Q: The target is an NlpC/P60 family protein from Lachnospiraceae, possibly just one domain of it: MQFVGNPYVYGGTSLTNGADCSGFVMSVYKNFGVSLPHSSSADRNVGTDVGGLENAQPGDIVCYTGHVGIYIGDGQIVHASTASTGIKISEADYRTPVAVRRVLP

The starting nanobody, numbered sequentially, is: QVQLQESGGGLVQAGGSLRLSCAASGRILIIIISGWFRQAPGKEREFVATIQGGGGRQYYTDSVKGRFTISRDNAKNTVYLQMNSLKPDDTAVYYCAALAVSRDSSGELSLEIYWGQGTQVTVSS

Predicted starting complex, target first:
Amino acid sequence: MQFVGNPYVYGGTSLTNGADCSGFVMSVYKNFGVSLPHSSSADRNVGTDVGGLENAQPGDIVCYTGHVGIYIGDGQIVHASTASTGIKISEADYRTPVAVRRVLP
Amino acid sequence: QVQLQESGGGLVQAGGSLRLSCAASGRILIIIISGWFRQAPGKEREFVATIQGGGGRQYYTDSVKGRFTISRDNAKNTVYLQMNSLKPDDTAVYYCAALAVSRDSSGELSLEIYWGQGTQVTVSS
Repeated sequence: MQFVGNPYVYGGTSLTNGADCSGFVMSVYKNFGVSLPHSSSADRNVGTDVGGLENAQPGDIVCYTGHVGIYIGDGQIVHASTASTGIKISEADYRTPVAVRRVLP
Repeated sequence: QVQLQESGGGLVQAGGSLRLSCAASGRILIIIISGWFRQAPGKEREFVATIQGGGGRQYYTDSVKGRFTISRDNAKNTVYLQMNSLKPDDTAVYYCAALAVSRDSSGELSLEIYWGQGTQVTVSS
């Protein structure tokens, strides 16, 4: 199941037909039995704080003010970015992260 | 590209054991999490077990705890499900899945969920 290029929809949780930032993260992890909230602000407090982007590993959640993505390595995230850009890859520091969280079981 | 291939399914008497294997191939950079899922006829696919890609933490659905063990062989890039004390209710098609980072044809990082084709497990009483 490919994610990049799929649409962003505000309030959405569909990986193929439209998800918002936290809906994307929630729906990816739901496939593996990991329950996360549909809320970017609540995502700042899930799992374990890894102490910043320098300690991120693929699968960690990178949280921003009003936004969230999944770290994939090489300083990059996959995220449902905006309605015009959809699910895409960005530099993890394109905005200053407010938290990096490890949610894997 | 990336492919998951299950093996080890079959017919077994109640109380017996089976070991499923899931071999991953292709240009995988890292597996974030692997899992086993099952689907009985007329039912939705359900979570069975997951393991972190580094072979660390394992989680199981309640109905299989103490009977099933998920494990990983990093050298073979293979995930296993050891199924002991099998019951007729364990009858299903078993699927492996992985959340993994790979490189696409242009060399860019990609995050995807990969699924195997499934292997049938039938437990007779």

A: The structures, and every verdict on whether binding rises, falls or holds, come from computation rather than measurement.

Q: The first step is R to G at position 57 in CDR2, where arginine rests against the target's P105. What happens?

A: The mutation is predicted to be advantageous, and this design becomes the incumbent. Glycine only grazes the target's R102, L104 and P105, but the pose shifts: binder I32 reaches target I72, and binder I33 reaches target Y29. Removing a long side chain may let the hydrophobic CDR1 settle better.

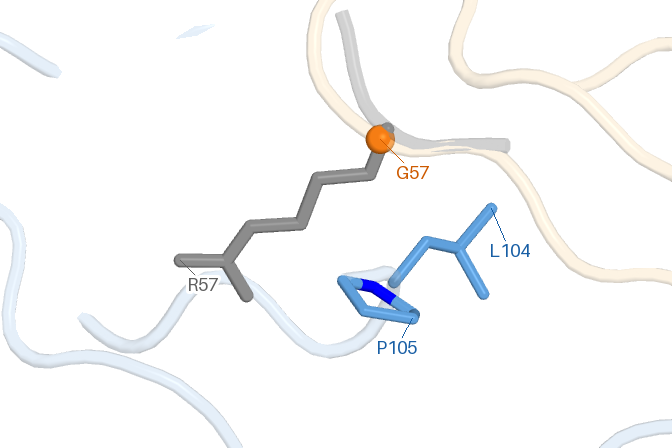
R to G at position 57 near target L104 and P105, with the old binder laid onto the new pose; the old side chain is gray, the new orange and the target's residues blue. The close-ups each come from a single predicted structure, whose polar contacts are dashed; only those that persist from model to model count as bonds in the text.

Q: Next come G to I at position 53 in CDR2 and I to E at position 113 in CDR3. The glycine brushes target P58, while the isoleucine packs against target F3, N31 and F32.

A: The pair is predicted to be severely damaging. I53 finds no steady contact. E113 makes a backbone hydrogen bond with target M1, but its side chain keeps only F32. A charge probably suits this aromatic patch poorly, though either mutation could be responsible.

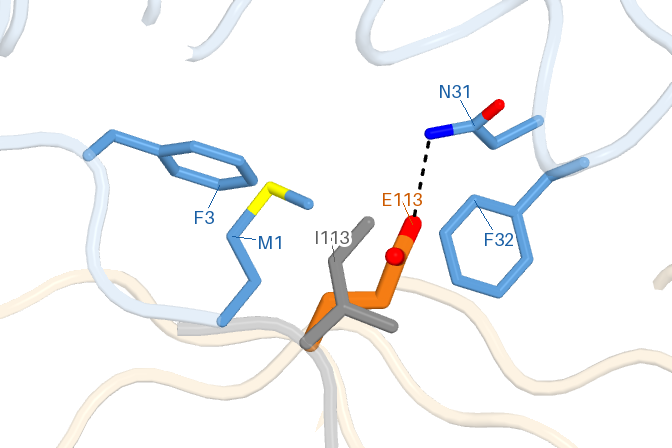
I to E at position 113, with target M1, F3, N31 and F32.

Q: What about Q to M at position 52 in CDR2? Glutamine hydrogen-bonds to the target's D60 and P58 backbone, and touches G59, R102 and L104.

A: It is predicted to be tolerated, with no real change, so the incumbent stays. Methionine lies against target Y29, G59 and L104. Nonpolar packing seems to make up for the lost hydrogen bonds.

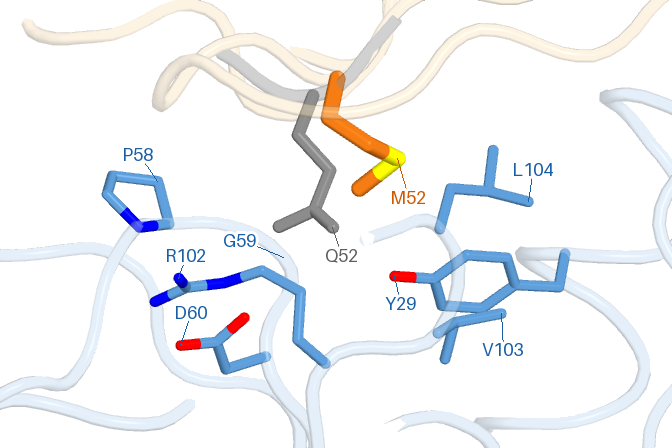
Q to M at position 52, with target Y29, P58, G59, D60 and L104.

Q: In CDR3, E112 leans on target M1 and Q2. How does E to G at position 112 fare?

A: The prediction is that it is damaging. Glycine scarcely reaches the target's M1, Q2 and F3, and binder L99 loses target F3. Other contacts form, but in this design they apparently fail to offset the lost packing.

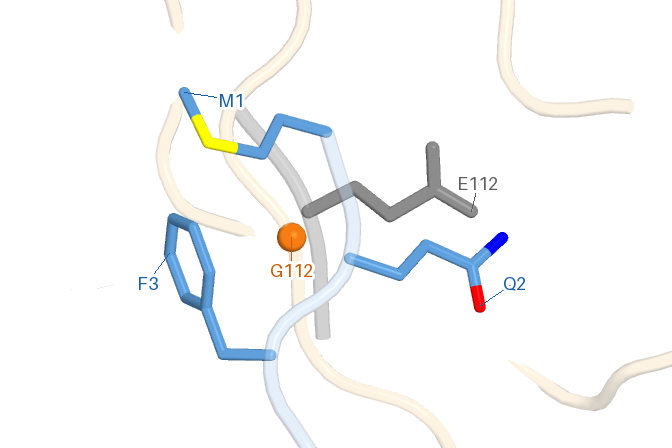
E to G at position 112, with target M1, Q2 and F3.

Q: And G to L at position 35, in CDR1, where glycine lies just within reach of target F32?

A: That is predicted to be damaging. Leucine packs against target Y29 and F32, but the pose moves, and binder I33 and F47 both lose F32. The added bulk probably displaces neighbors that already cover this ring.

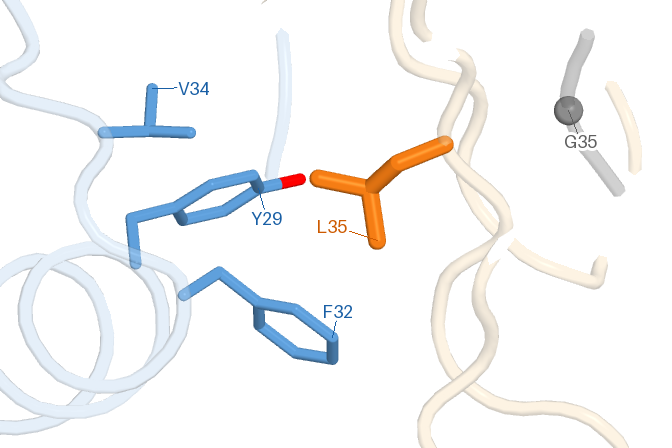
G to L at position 35, with target Y29, F32 and V34.

Q: Suppose the step is I to W at position 113, replacing the contact isoleucine makes with target F3, N31 and F32.

A: A damaging effect is predicted. Tryptophan keeps N31 and F32 and adds target V9 and V28, but leaves F3. The binder shifts, and its CDR1 loses contacts gained in the first step. The ring may be too large for the existing fit.

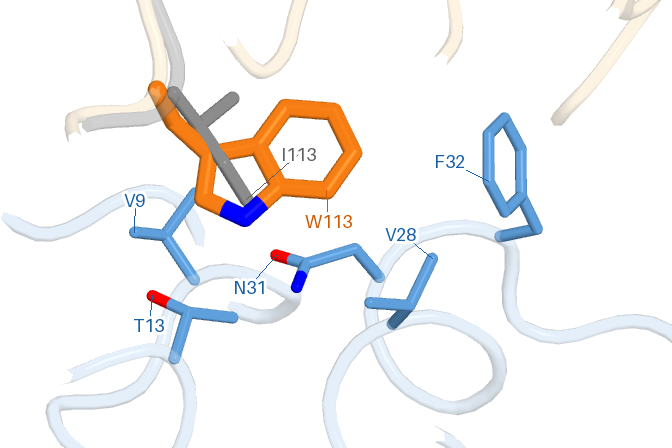
I to W at position 113, with target V9, V28, N31 and F32 and the old binder laid onto the new pose.

Q: This step combines G to I at position 56, Q to Y at position 58, L to D at position 99 and I to F at position 113. In CDR2, the backbones of G56 and Q58 hydrogen-bond to target Q57 and P105, respectively. In CDR3, L99 and I113 both touch target F3 and F32, and I113 also meets N31.

A: Together they are predicted to be damaging. The pose shifts and those CDR2 bonds disappear, although I56 lies against target Q57 and R102. D99 hydrogen-bonds to target N31, but neither it nor F113 reaches F3. Weaker hydrophobic cover is a plausible cause, with no single mutation isolated.

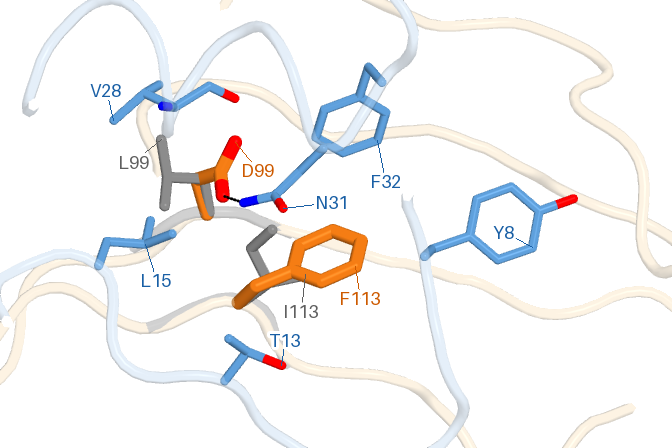
I to F at position 113 and L to D at position 99, with target V28, N31 and F32 and the old binder laid onto the new pose.

Q: Now take L to R at position 29 and I to M at position 33 in CDR1, Q to M at position 52, and S to Q at position 110 in CDR3. L29 has no steady partner, I33 sits on target Y29 and F32, Q52 bonds to target P58 and D60, and S110 hydrogen-bonds to target Q2.

A: This set is predicted to be advantageous, and the new incumbent carries all four. R29 forms a salt bridge with target D74 and hydrogen bonds to Q76 and the G73 backbone. M33 keeps isoleucine's partners, M52 again meets target Y29, G59 and L104, and Q110 adds packing to its bond with Q2. Pairing arginine with an acidic loop is an appealing explanation, especially as M52 alone is neutral, but the credit belongs to the group.

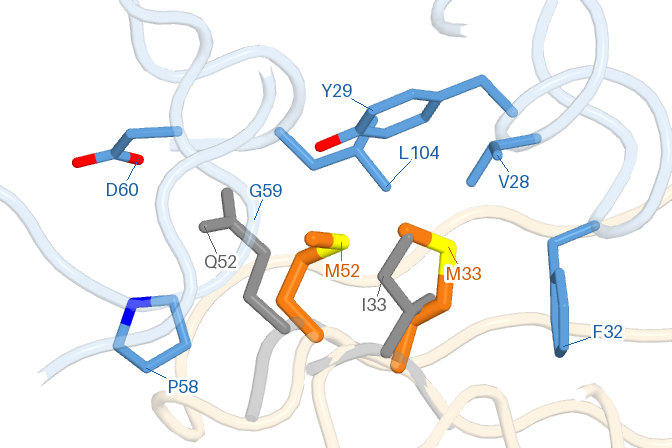
Q to M at position 52 and I to M at position 33, with target Y29, F32, G59 and L104.

Q: What follows from T to L at position 50, G to W at position 56, L to Y at position 111 and E to I at position 112? In CDR2, T50 touches target F32 and bonds to its backbone, while G56 has no steady contact. In CDR3, L111 pairs backbones with target F3 and packs on F3, F24 and V78. E112 lies against target M1 and Q2, bonding to M1's backbone.

A: These are predicted to be highly damaging. No reliable pose emerges, so new contacts cannot be read. Losing threonine's hydroxyl or crowding leucine's site could contribute.

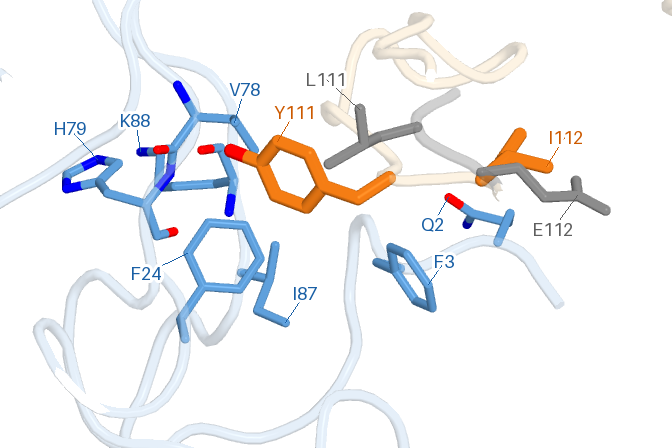
L to Y at position 111 and E to I at position 112, with the variant laid onto the earlier pose near target Q2, F3, F24 and V78.

Q: Consider M to I at position 33, G to S at position 57, L to Q at position 109 in CDR3 and E to G at position 112. On the target, M33 touches Y29 and F32, G57 skims L104 and P105, L109 meets I89, and E112 holds M1 and Q2.

A: The combination is predicted to be damaging. I33 and Q109 keep the same partners, S57 bonds to the backbone of target L104, and G112 largely lets go. Polar glutamine may suit I89 less well than leucine does, but the contacts single out no cause.

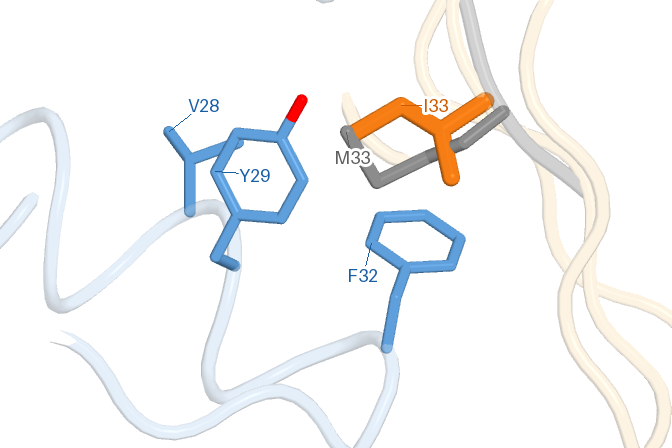
M to I at position 33, with target V28, Y29 and F32.

Q: How about I to R at position 32 in CDR1, T to K at position 50, Y to L at position 59 in CDR2 and L to N at position 111? Their present target partners are I72 for I32, F32 for T50, G33, V34 and L104 for Y59, and F3, F24 and V78 for L111.

A: The predicted effect is strongly damaging, and again the binder has no dependable pose. Charged or polar groups facing hydrophobic surfaces probably fit badly. Both steps that lose the pose alter T50 and L111, which is suggestive but isolates neither.

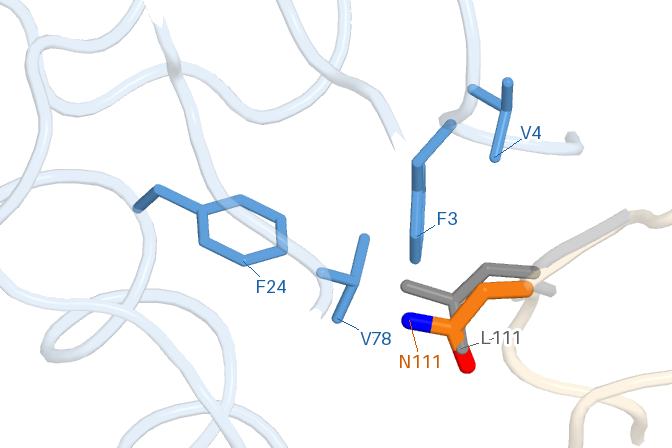
L to N at position 111, with the variant laid onto the earlier pose near target F3, F24 and V78.

Q: Tyrosine covers target G33, V34 and L104. What does Y to R at position 59 do alone?

A: It is predicted to be tolerated, leaving binding about level and the incumbent in place. Arginine keeps V34 and hydrogen-bonds to the G33 backbone, which may compensate for leaving L104.

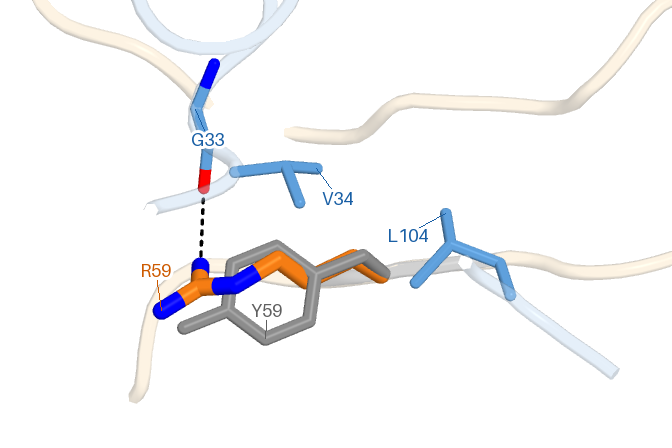
Y to R at position 59, with target G33, V34 and L104.

Q: Then there are S to P at position 34 in CDR1 and G to R at position 54 in CDR2. The serine hardly touches target F32, and the glycine hardly touches target Q57.

A: They are predicted to be very damaging. Both new residues remain marginal contacts, while binder T50 loses its grip on target F32. Adding proline or removing glycine restricts the backbone, so the harm may come through altered shape.

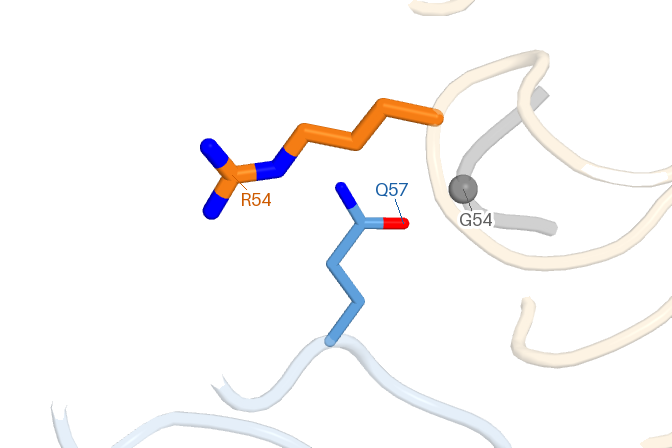
G to R at position 54, with target Q57.

Q: What of G to S at position 55 in CDR2, together with E to G at position 112? G55 has no consistent partner, and E112 rests on target M1 and Q2.

A: The two are predicted to be advantageous and pass into the new incumbent. S55 hydrogen-bonds to target Q57 and the L104 backbone, and packs against P105. G112 barely makes contact, but binder I113 gains a backbone bond with target M1. Since G112 alone is damaging in an earlier design, serine anchoring CDR2 is the likelier source of the gain, though it is never tried alone.

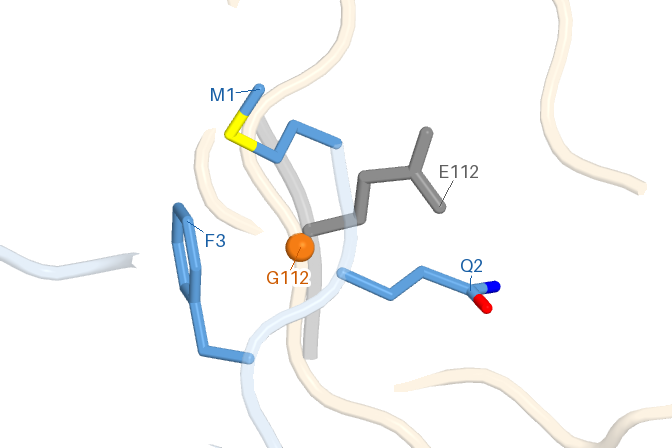
E to G at position 112, with target M1, Q2 and F3.

Q: In CDR3, take I to Y at position 113 and Y to K at position 114. I113 packs against target F3, N31 and F32, and Y114 hydrogen-bonds to target Q2.

A: This step is predicted to be damaging. Y113 adds target L15 and hydrogen bonds to N31 and the V28 backbone, yet K114 loses the Q2 bond and binder L99 loses V28. Those losses may outweigh the extra contacts.

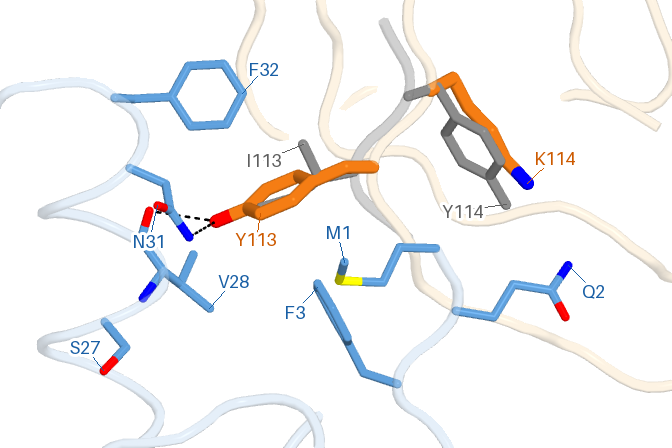
I to Y at position 113 and Y to K at position 114, with target Q2, F3, V28, N31 and F32.

Q: And G to A at position 57, where glycine lightly brushes target L104 and P105?

A: Even one methyl group is predicted to be damaging. Alanine packs against L104, but binder S55 loses L104 and P105, and binder R29 loses its salt bridge. Arginine, serine and alanine all appear in designs predicted to trail their glycine counterparts, suggesting that this loop needs glycine's small size or flexibility.

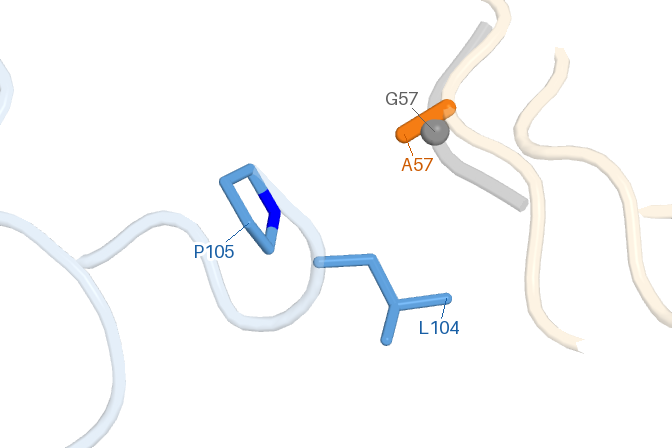
G to A at position 57, with target L104 and P105.

Q: What happens with I to F at position 113 by itself, given isoleucine's packing on target F3, N31 and F32 and its backbone bond with M1?

A: It is predicted to be damaging. Phenylalanine keeps all those contacts, but binder A97 loses target F32 and binder L99 loses target V28. The ring probably crowds its neighbors.

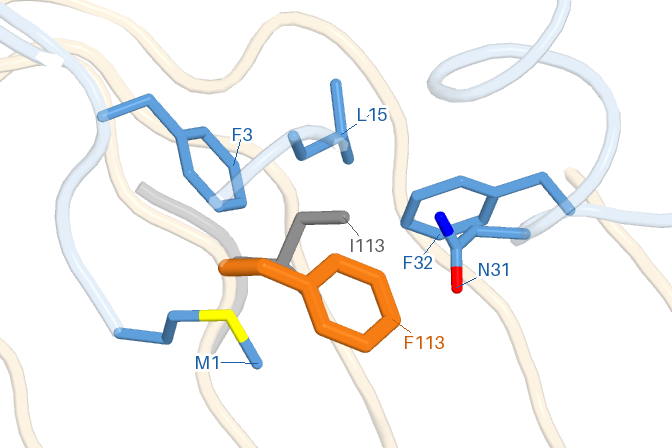
I to F at position 113, with target M1, F3, N31 and F32.

Q: Which design is best overall?

A: The incumbent carrying R29, M33, M52, S55, G57, Q110 and G112. Its modelled interface is confident, and it is predicted to bind far better than the start: QVQLQESGGGLVQAGGSLRLSCAASGRIRIIIMSGWFRQAPGKEREFVATIMGGSGGQYYTDSVKGRFTISRDNAKNTVYLQMNSLKPDDTAVYYCAALAVSRDSSGELQLGIYWGQGTQVTVSS

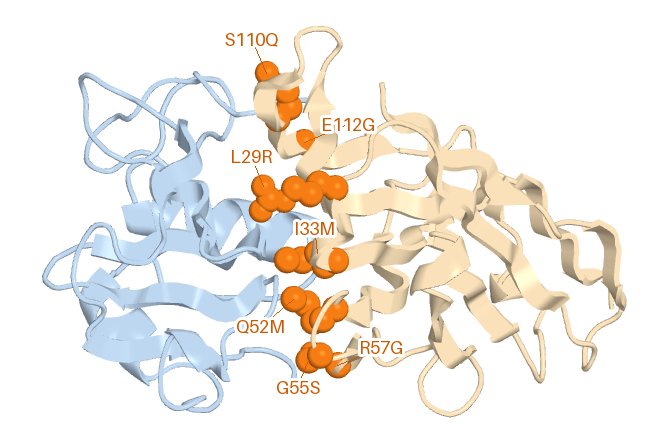
The final complex, with the target pale blue, the binder pale orange and side chains that differ from the start as orange spheres.

Q: What does this target want from a binder?

A: The predictions favor close, mostly nonpolar cover of the target's F32, supplied by binder M33, F47, T50, A97, L99 and I113, with T50 also bonding to its backbone. They favor leucine at binder position 111 against target F3, F24 and V78, and isoleucine at position 113, with both pairing their backbones to the start of the target chain. Binder I30, I32 and V101 add aliphatic contacts with target P58 and I72.

Around that core, the favored design places arginine at position 29 beside target D74 and serine at position 55 near target L104 and P105, though both arrive with other mutations. Binder positions 52 and 59 accept some exchange of packing for hydrogen bonds.

The predictions argue for keeping glycine at binder positions 35 and 57, and against aromatic rings at 113. Less directly, they discourage charges facing the hydrophobic patches and backbone restrictions in CDR1 and CDR2. An added contact is a poor bargain when it pushes its neighbors off theirs.